Side-chain replacements in a minibinder against a MarR family regulator

The target was a MarR family winged helix-turn-helix transcriptional regulator from Erythrobacteraceae. The site was a surface of helices and neighbouring strands and loops, where a hydrophobic patch lay among polar and charged side chains.

Target sequence: MSSNSSKSGLDDLSFLGRQAERLSDLIAEQTQALFAAAEVKIPVKSCSVMETLAACEPASASDLAAKLDRSHQIVMQKLPKLIELGFIERSADPADKRRFVLRVTPLGREQLTRLAQLTPQIAAAYRAIEAEIGPVHQQVMGMIAELESSGISERVARDKTPRN

Starting binder, 83 residues: GSSFFGGASSYLRYLIRELAEEYREKLKEIDEDDDEEAIQDLKDDFILEAMEIAMKFFDDDDDDEDFDSEEVFDFILEVLESL

Computed backbone of the complex, before any changes:
């Protein structure tokens, strides 16, 4: 059922990126209430940064971005808030004073423990949705893989070739 | 109010530019052709330290001014490009 009479342009397939952004925003907004109730103060969209750093600390910001398989700029945008909240600390590398390394603080570890108790419940909610509408996670991963293999610009250029 | 980051934020811009001068000297000690990862690490440290300054600047203010972290981040990147 369509409920988008006021958003008619958003249904076109050429605006798939807009729908992906909408989905991400909805997930973050609705997950925030769960975080608040569980006293998880890690920003919803920064959880993977915290989990990855905990697994590979000490790490530079560059090392962390590489392990996250995310753009370096996205990681850099998230680190300052995590440091301000006291979940990550930055300190000089004793072996090279020109370098700084990141570590999860004791407060950050407490937060990760709370997060770990919540994530199975979130996964169960998504499984219930997928039981109704199909394998959303698998399809999203497939789309990412296709775009990483052959991007939109390449696909558009190929399609402009006459088929006669 | 005080954004673009407006007239009241001109002191913050000054602080970030002073920090940038410190990092300019550190960057001169690194040969870009020989140590690209060290250069990136140092630029990352500038960004993180500059953002810490900005966050403390707005946190110490009891005024209800909104902190636009994206706008501040973009300014810091602009300053970094001048290095």
């Amino acid at each position: 059922m369509s409920s988008n009479s006021s958003k008619s342009g958003l249904d076109d397939l050429s605006f798939l990126g807009r729908q992906a952004e909408r989905l991400s925003d909805l997930i973050a907004e609705q997950t925030q209430a769960l975080f608040a109730a569980a006293e998880v103060k890690i920003p919803v969209k920064s959880c993977s940064v915290m989990e990855t750093l905990a697994a590979c600390e000490p790490a530079s910001a560059s090392d962390l971005a590489a392990k996250l398989d995310r753009s370096h700029q996205i990681v850099m945008q998230k680190l300052p808030k995590l440091i301000e909240l006291g979940f990550i600390e930055r300190s000089a590398d004793p072996a090279d004073k020109r370098r700084f390394v990141l570590r999860v603080t004791p407060l950050g570890r407490e937060q990760l423990t709370r997060l770990a108790q919540l994530t199975p419940q979130i996964a169960a909610a998504y499984r219930a949705i997928e039981a109704e509408i199909g394998p959303v996670h698998q399809q999203v991963m497939g789309m990412i893989a296709e775009l990483e293999s052959s991007g939109i610009s390449e696909r558009v250029a190929r399609d402009k070739t006459p088929r006669n | 109010g005080s954004s673009f980051f407006g007239g009241a934020s001109s002191y913050l811009r000054y602080l970030i530019r002073e920090l940038a001068e410190e990092y300019r000297e550190k960057l001169k000690e690194i040969d870009e052709d020989d140590d690209e990862e060290a250069i990136q690490d140092l630029k990352d440290d500038f960004i993180l330290e500059a953002m810490e300054i900005a966050m403390k600047f707005f946190d110490d203010d009891d005024d209800d001014e909104d902190f636009d972290s994206e706008e501040v981040f973009d300014f810091i990147l602009e300053v970094l490009e001048s290095l």

Nothing was measured in a lab, so all the structures and effects described here were computed predictions.

In the starting model, the binder's second helix lay across the site. Its Ile47, Leu48, Met51 and Met55 covered the patch around target Met76 and Pro80, while its acidic residues paired with target Arg90 and Arg99. The third helix contributed Phe73. Each variant was compared with the baseline, meaning the best design up to that point.

D44M/M55Y was predicted to impair binding. Binder Asp44 had hydrogen-bonded to target Ser62 and His72 while touching Ala61 and Met76, and binder Met55 had rested on target Pro80 and Glu84. The variant could not be placed reliably, so the loss of a polar anchor and the arrival of a bulky ring were both possible causes.

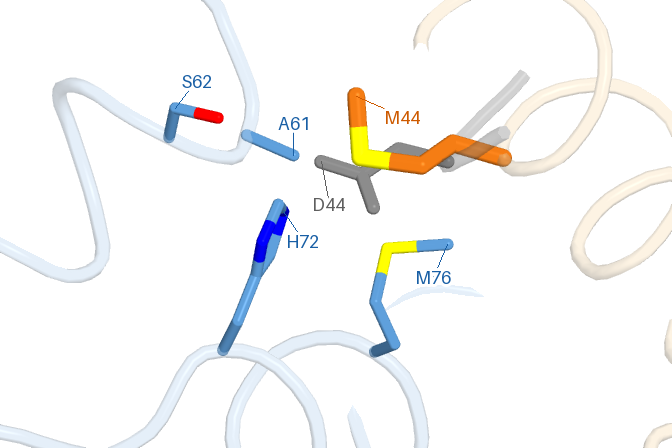
D44M beside target Ala61, Ser62, His72 and Met76, with the old side chain gray, the new one orange and the target's residues blue. Each close-up shows one of several predicted models, with close polar atoms joined by dashes; only those that persist from model to model count as bonds in the text.

D44S alone was also predicted to bind worse, again with no dependable binding position. Serine can form hydrogen bonds but is shorter and uncharged, which suggested that the spot beside target His72 needed the reach or charge of aspartate.

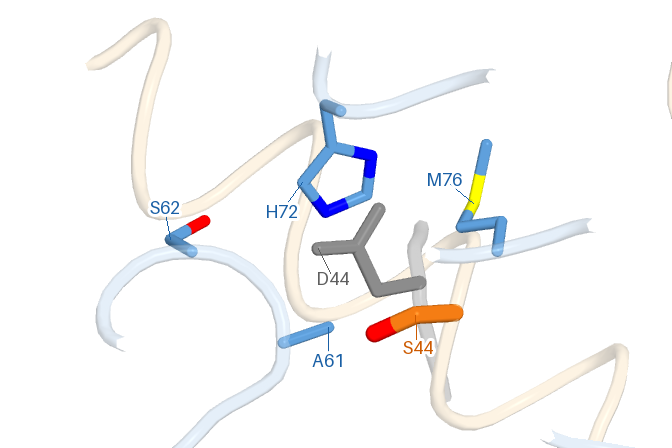
D44S with target Ala61, Ser62, His72 and Met76.

For L42I/M51W, the prediction was worse binding. Binder Leu42 had only grazed target Arg98, and isoleucine made no lasting contact. Tryptophan sat on target Pro80 as Met51 had, but binder Asp44 lost its hydrogen bond to target Ser62. The large ring may have shifted the helix, although neither replacement was tested alone.

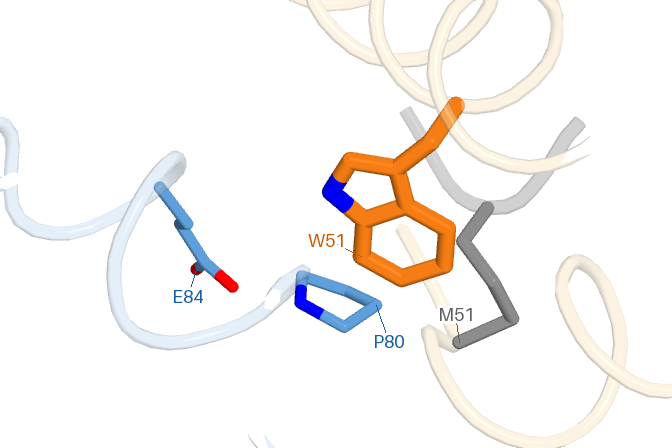
M51W near target Pro80 and Glu84.

I47L/M51I was predicted to impair binding severely. Binder Ile47 had leaned on target Met76, and binder Met51 on target Pro80, whereas the variant had no trustworthy placement. Both replacements stayed hydrophobic, so shape seemed to matter as well as greasiness.

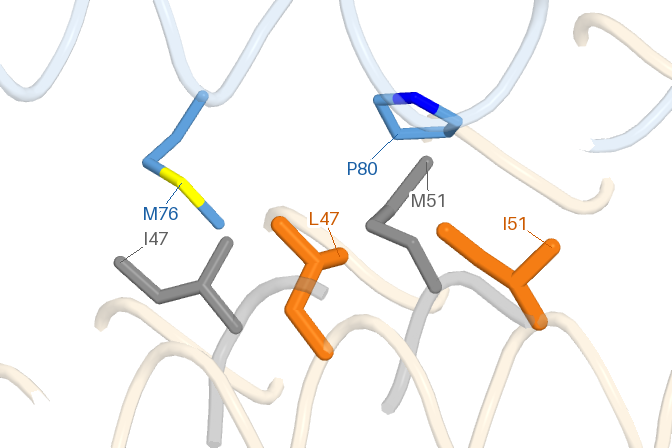
I47L/M51I with target Met76 and Pro80.

F73H left predicted binding about the same and was not kept. The binder's phenylalanine had lain against target Gln73, Met76 and Gln77, while the more polar histidine held no consistent contact. That packing appeared dispensable in this baseline.

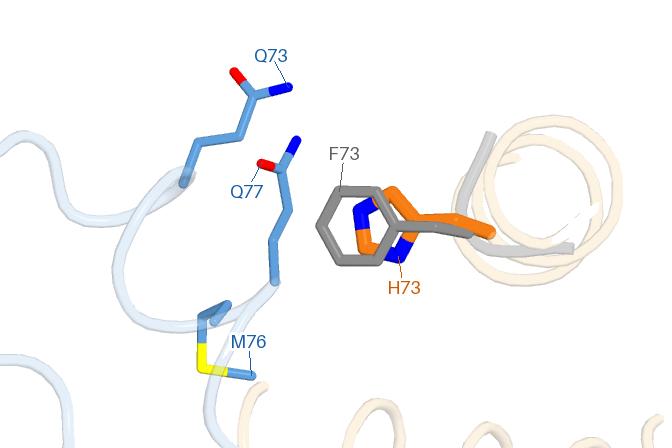
F73H beside target Gln73, Met76 and Gln77.

D45A/E49D was predicted to improve binding greatly and became the baseline. Binder Asp45 had formed a salt bridge with target Arg90 while lying against Phe100, and binder Glu49 had hardly reached that arginine. Afterwards Ala45 kept the contact with the ring and Asp49 took over the salt bridge. Binder Glu37 also gained a salt bridge to target Arg99, and binder Asp44 exchanged its contacts with target Ala61 and Ser62 for packing on Phe100. Plausibly the aromatic ring preferred a methyl group to a carboxylate, with the charge better placed one helical turn along, but neither replacement could be credited separately.

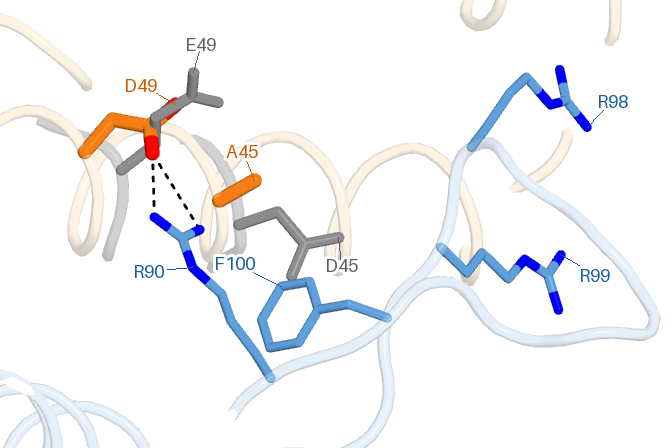
D45A/E49D with target Arg90, Arg98, Arg99 and Phe100.

D44R/D49S was predicted to bind far worse than this new baseline. It removed the carboxylates that had engaged target His72 and Arg90, and no reliable complex emerged. Losing two acids and adding a long cation probably suited this arginine-bearing surface poorly.

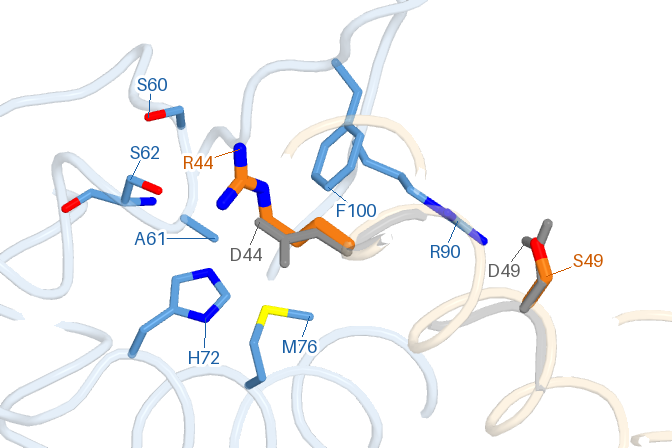
D44R/D49S laid onto the earlier design's pose, with target residues including Ser62, His72, Arg90 and Phe100.

With Q40P, binding was predicted to be worse. Binder Gln40 had only brushed target Ser62 and His72, and proline made no stable contact. Since little contact was lost, the likelier cause was the backbone: proline lacks the amide hydrogen that a helix uses for its internal hydrogen bonds.

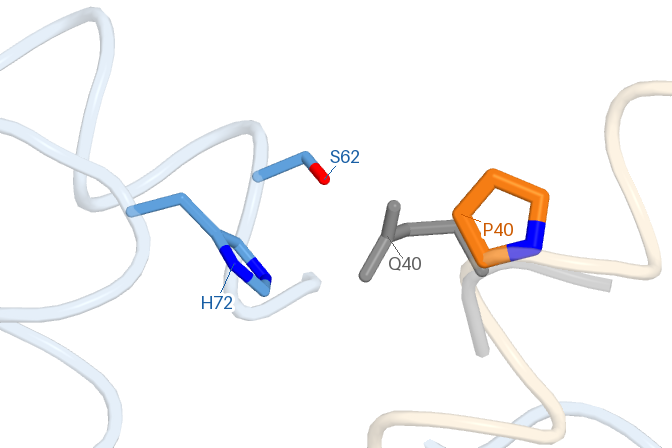
Q40P near target Ser62 and His72.

M51I on its own was predicted to impair binding sharply. Isoleucine still touched target Pro80, but two of the baseline's contacts elsewhere disappeared, binder Ile30 with target Arg98 and binder Leu77 with target Gln73. A shorter, beta-branched side chain may have seated the binder differently from flexible methionine.

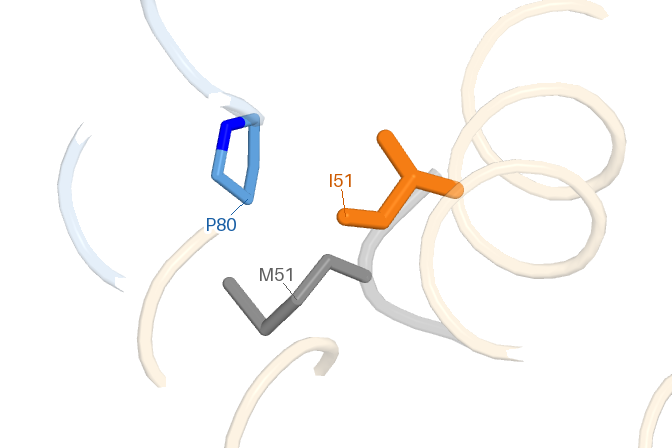
M51I against target Pro80.

L48D/E70T was predicted to bind much worse. Binder Leu48 had nestled among target Met76, Pro80, Ile83, Arg90 and Phe100, whereas binder Glu70 had scarcely met target Gln77. The variant found no convincing position. Burying a carboxylate in a largely nonpolar hollow is costly, making L48D the likelier cause, though the pair did not establish that.

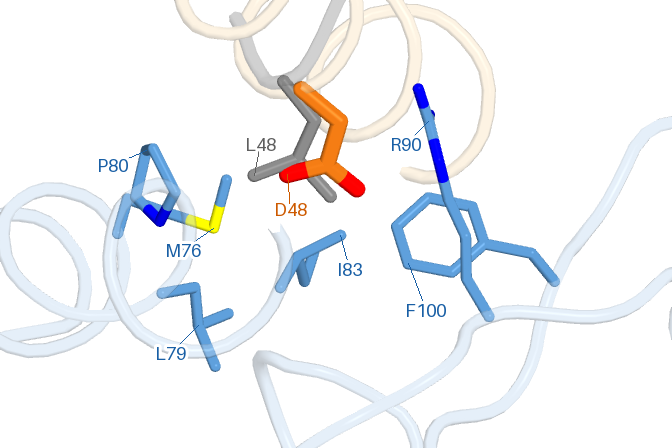
L48D laid onto the earlier design's pose, among target Met76, Leu79, Pro80, Ile83, Arg90 and Phe100.

E37D made no appreciable difference to predicted binding, and the baseline stayed. The shorter acid gave up the salt bridge to target Arg99 for a glancing contact, suggesting that this ion pair contributed little.

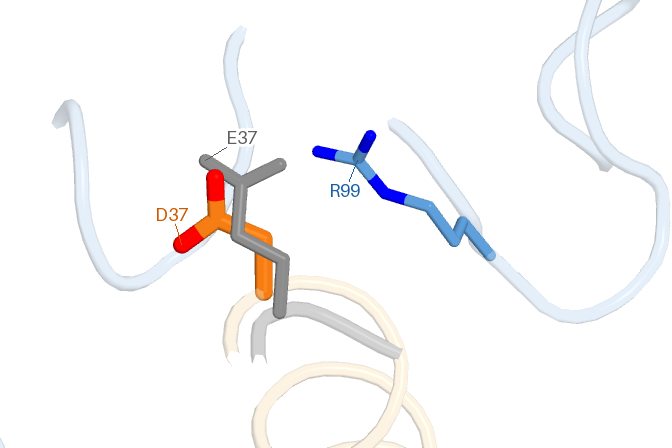
E37D beside target Arg99.

Far worse binding was predicted for D49E/L77F. Glutamate at binder position 49 lost the salt bridge and only skimmed target Arg90, while phenylalanine packed against target Gln73 as leucine had. The lost bridge was the visible change, but the larger ring could also have contributed.

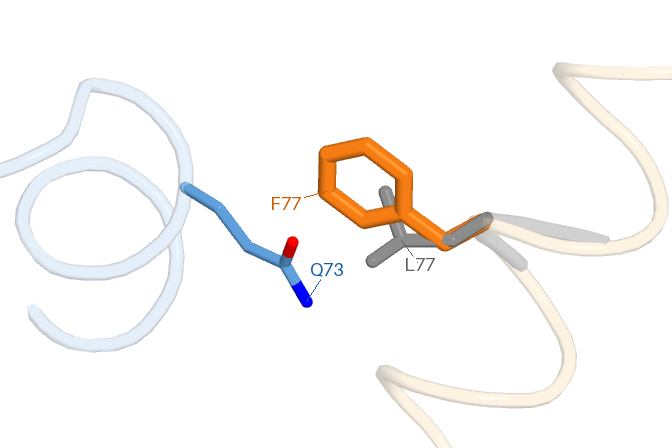
L77F against target Gln73.

F73R was predicted to impair binding. Arginine kept the contact with target Gln77 but not those with target Gln73 and Met76, and binder Leu77 also came away from target Gln73. Because histidine had earlier shed the ring's contacts without penalty, arginine's charge or length, or the disturbance of Leu77, seemed a better explanation than the missing ring alone.

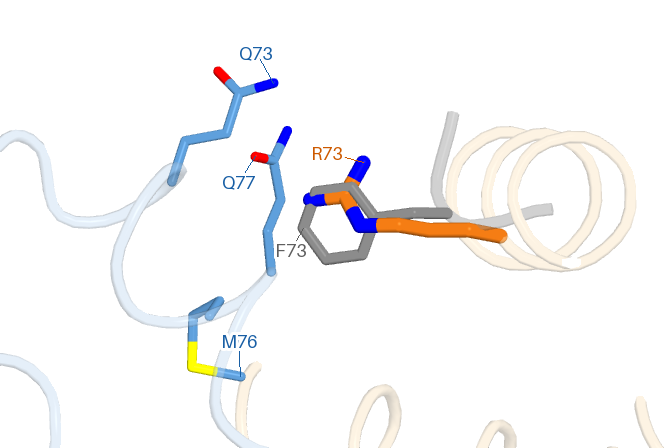
F73R with target Gln73, Met76 and Gln77.

D41N was predicted to bind better and was carried into the baseline. Binder Asp41 had packed against target Arg99 and formed a salt bridge with it. Asparagine gave up the bridge but kept the packing, added contact with target Phe100 and hydrogen-bonded to that residue's backbone. An amide can donate as well as accept hydrogen bonds, and the new interactions apparently outweighed both the lost charge pair and the lost contact of binder Ile30 with target Arg98.

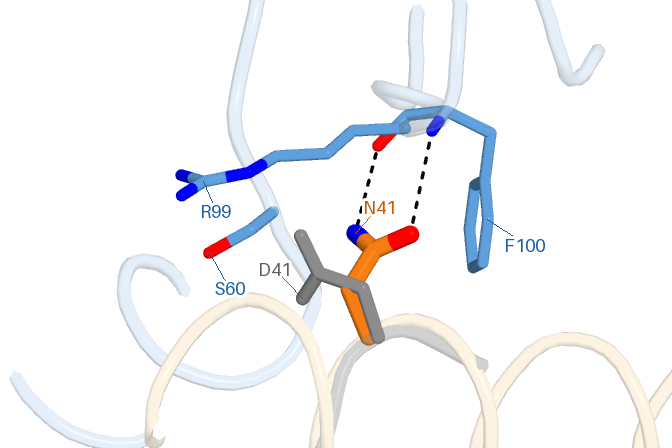
D41N with target Ser60, Arg99 and Phe100.

Against that baseline, L77Q/L80Y was predicted to bind worse. Binder Leu77 had rested on target Gln73, which the replacement glutamine hardly touched. Binder position 80 made no persistent target contact as either leucine or tyrosine. Reduced packing was a reasonable explanation, though tyrosine might also have affected the binder's own fold.

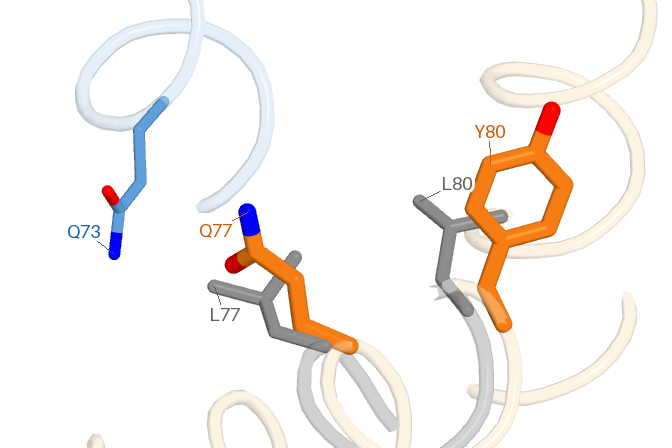
L77Q/L80Y with target Gln73.

A45S/D49E was predicted to impair binding. Serine still met target Phe100, but glutamate again failed to hold the salt bridge to target Arg90. This fitted a preference for the shorter acid at binder position 49, although the new hydroxyl beside the aromatic ring may have shared the blame.

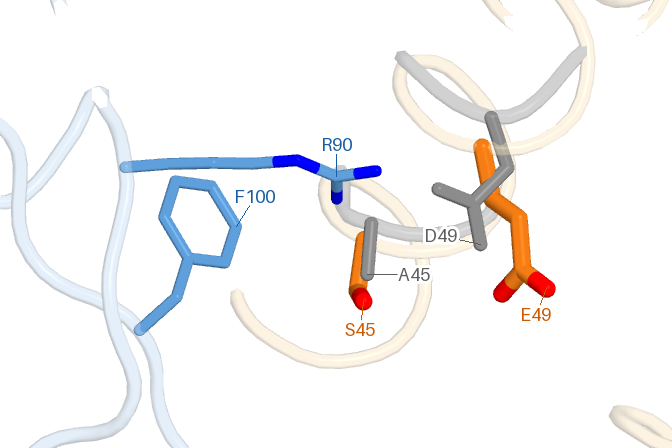
A45S/D49E beside target Arg90 and Phe100.

L48V was predicted to weaken binding greatly. Valine retained the contacts with target Ile83 and Arg90 but no longer reached Met76, Pro80 or Phe100. As a single replacement, it suggested that this hollow needed a side chain long enough to fill it, beyond simply being nonpolar.

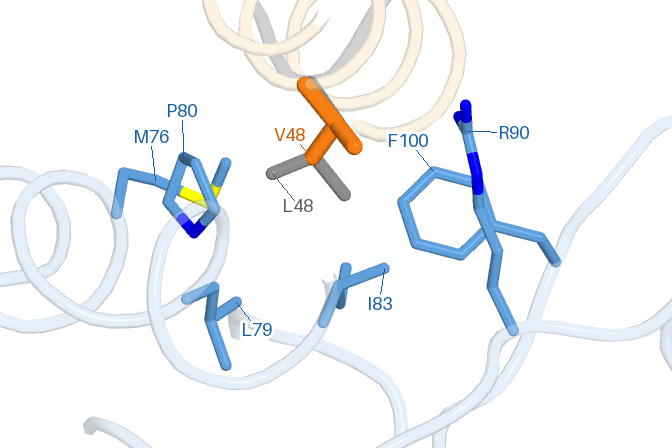
L48V among target Met76, Leu79, Pro80, Ile83, Arg90 and Phe100.

The best design overall carried D41N/D45A/E49D. It was predicted to bind far better than the start, and its interface was modelled with confidence.

Final binder sequence: GSSFFGGASSYLRYLIRELAEEYREKLKEIDEDDDEEAIQNLKDAFILDAMEIAMKFFDDDDDDEDFDSEEVFDFILEVLESL

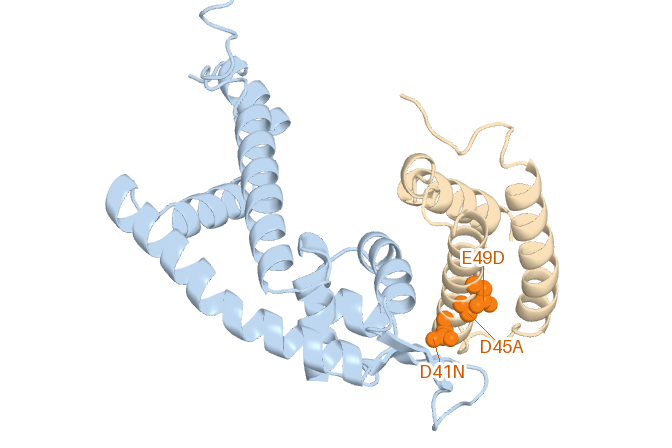
The whole final complex, with the target pale blue, the binder pale orange and the side chains that differ from the start as orange spheres.

Taken together, the predictions favored a binder helix with a closely fitted hydrophobic centre: Leu48 in the hollow between target Met76, Pro80, Ile83 and Phe100, flexible Met51 on target Pro80, and Ile47 and Met55 alongside. Around that centre they favored an amide at binder position 41 for the backbone of target Phe100 and aspartate at binder position 44 for target His72. Binder Ala45 and Asp49, supported as a pair, served target Phe100 and Arg90. On the third helix, Leu77 appeared useful against target Gln73, though it was never changed alone.

The predictions were more forgiving at the binder's edges, accepting aspartate at 37 and, in the starting design, histidine at 73. They argued against beta-branched residues at 48 or 51, serine at 44, proline at 40 and arginine at 73. With the weaker evidence of paired replacements, they also disfavored a charge at 48, a bulky ring at 51, a cation at 44 and a longer acid at 49.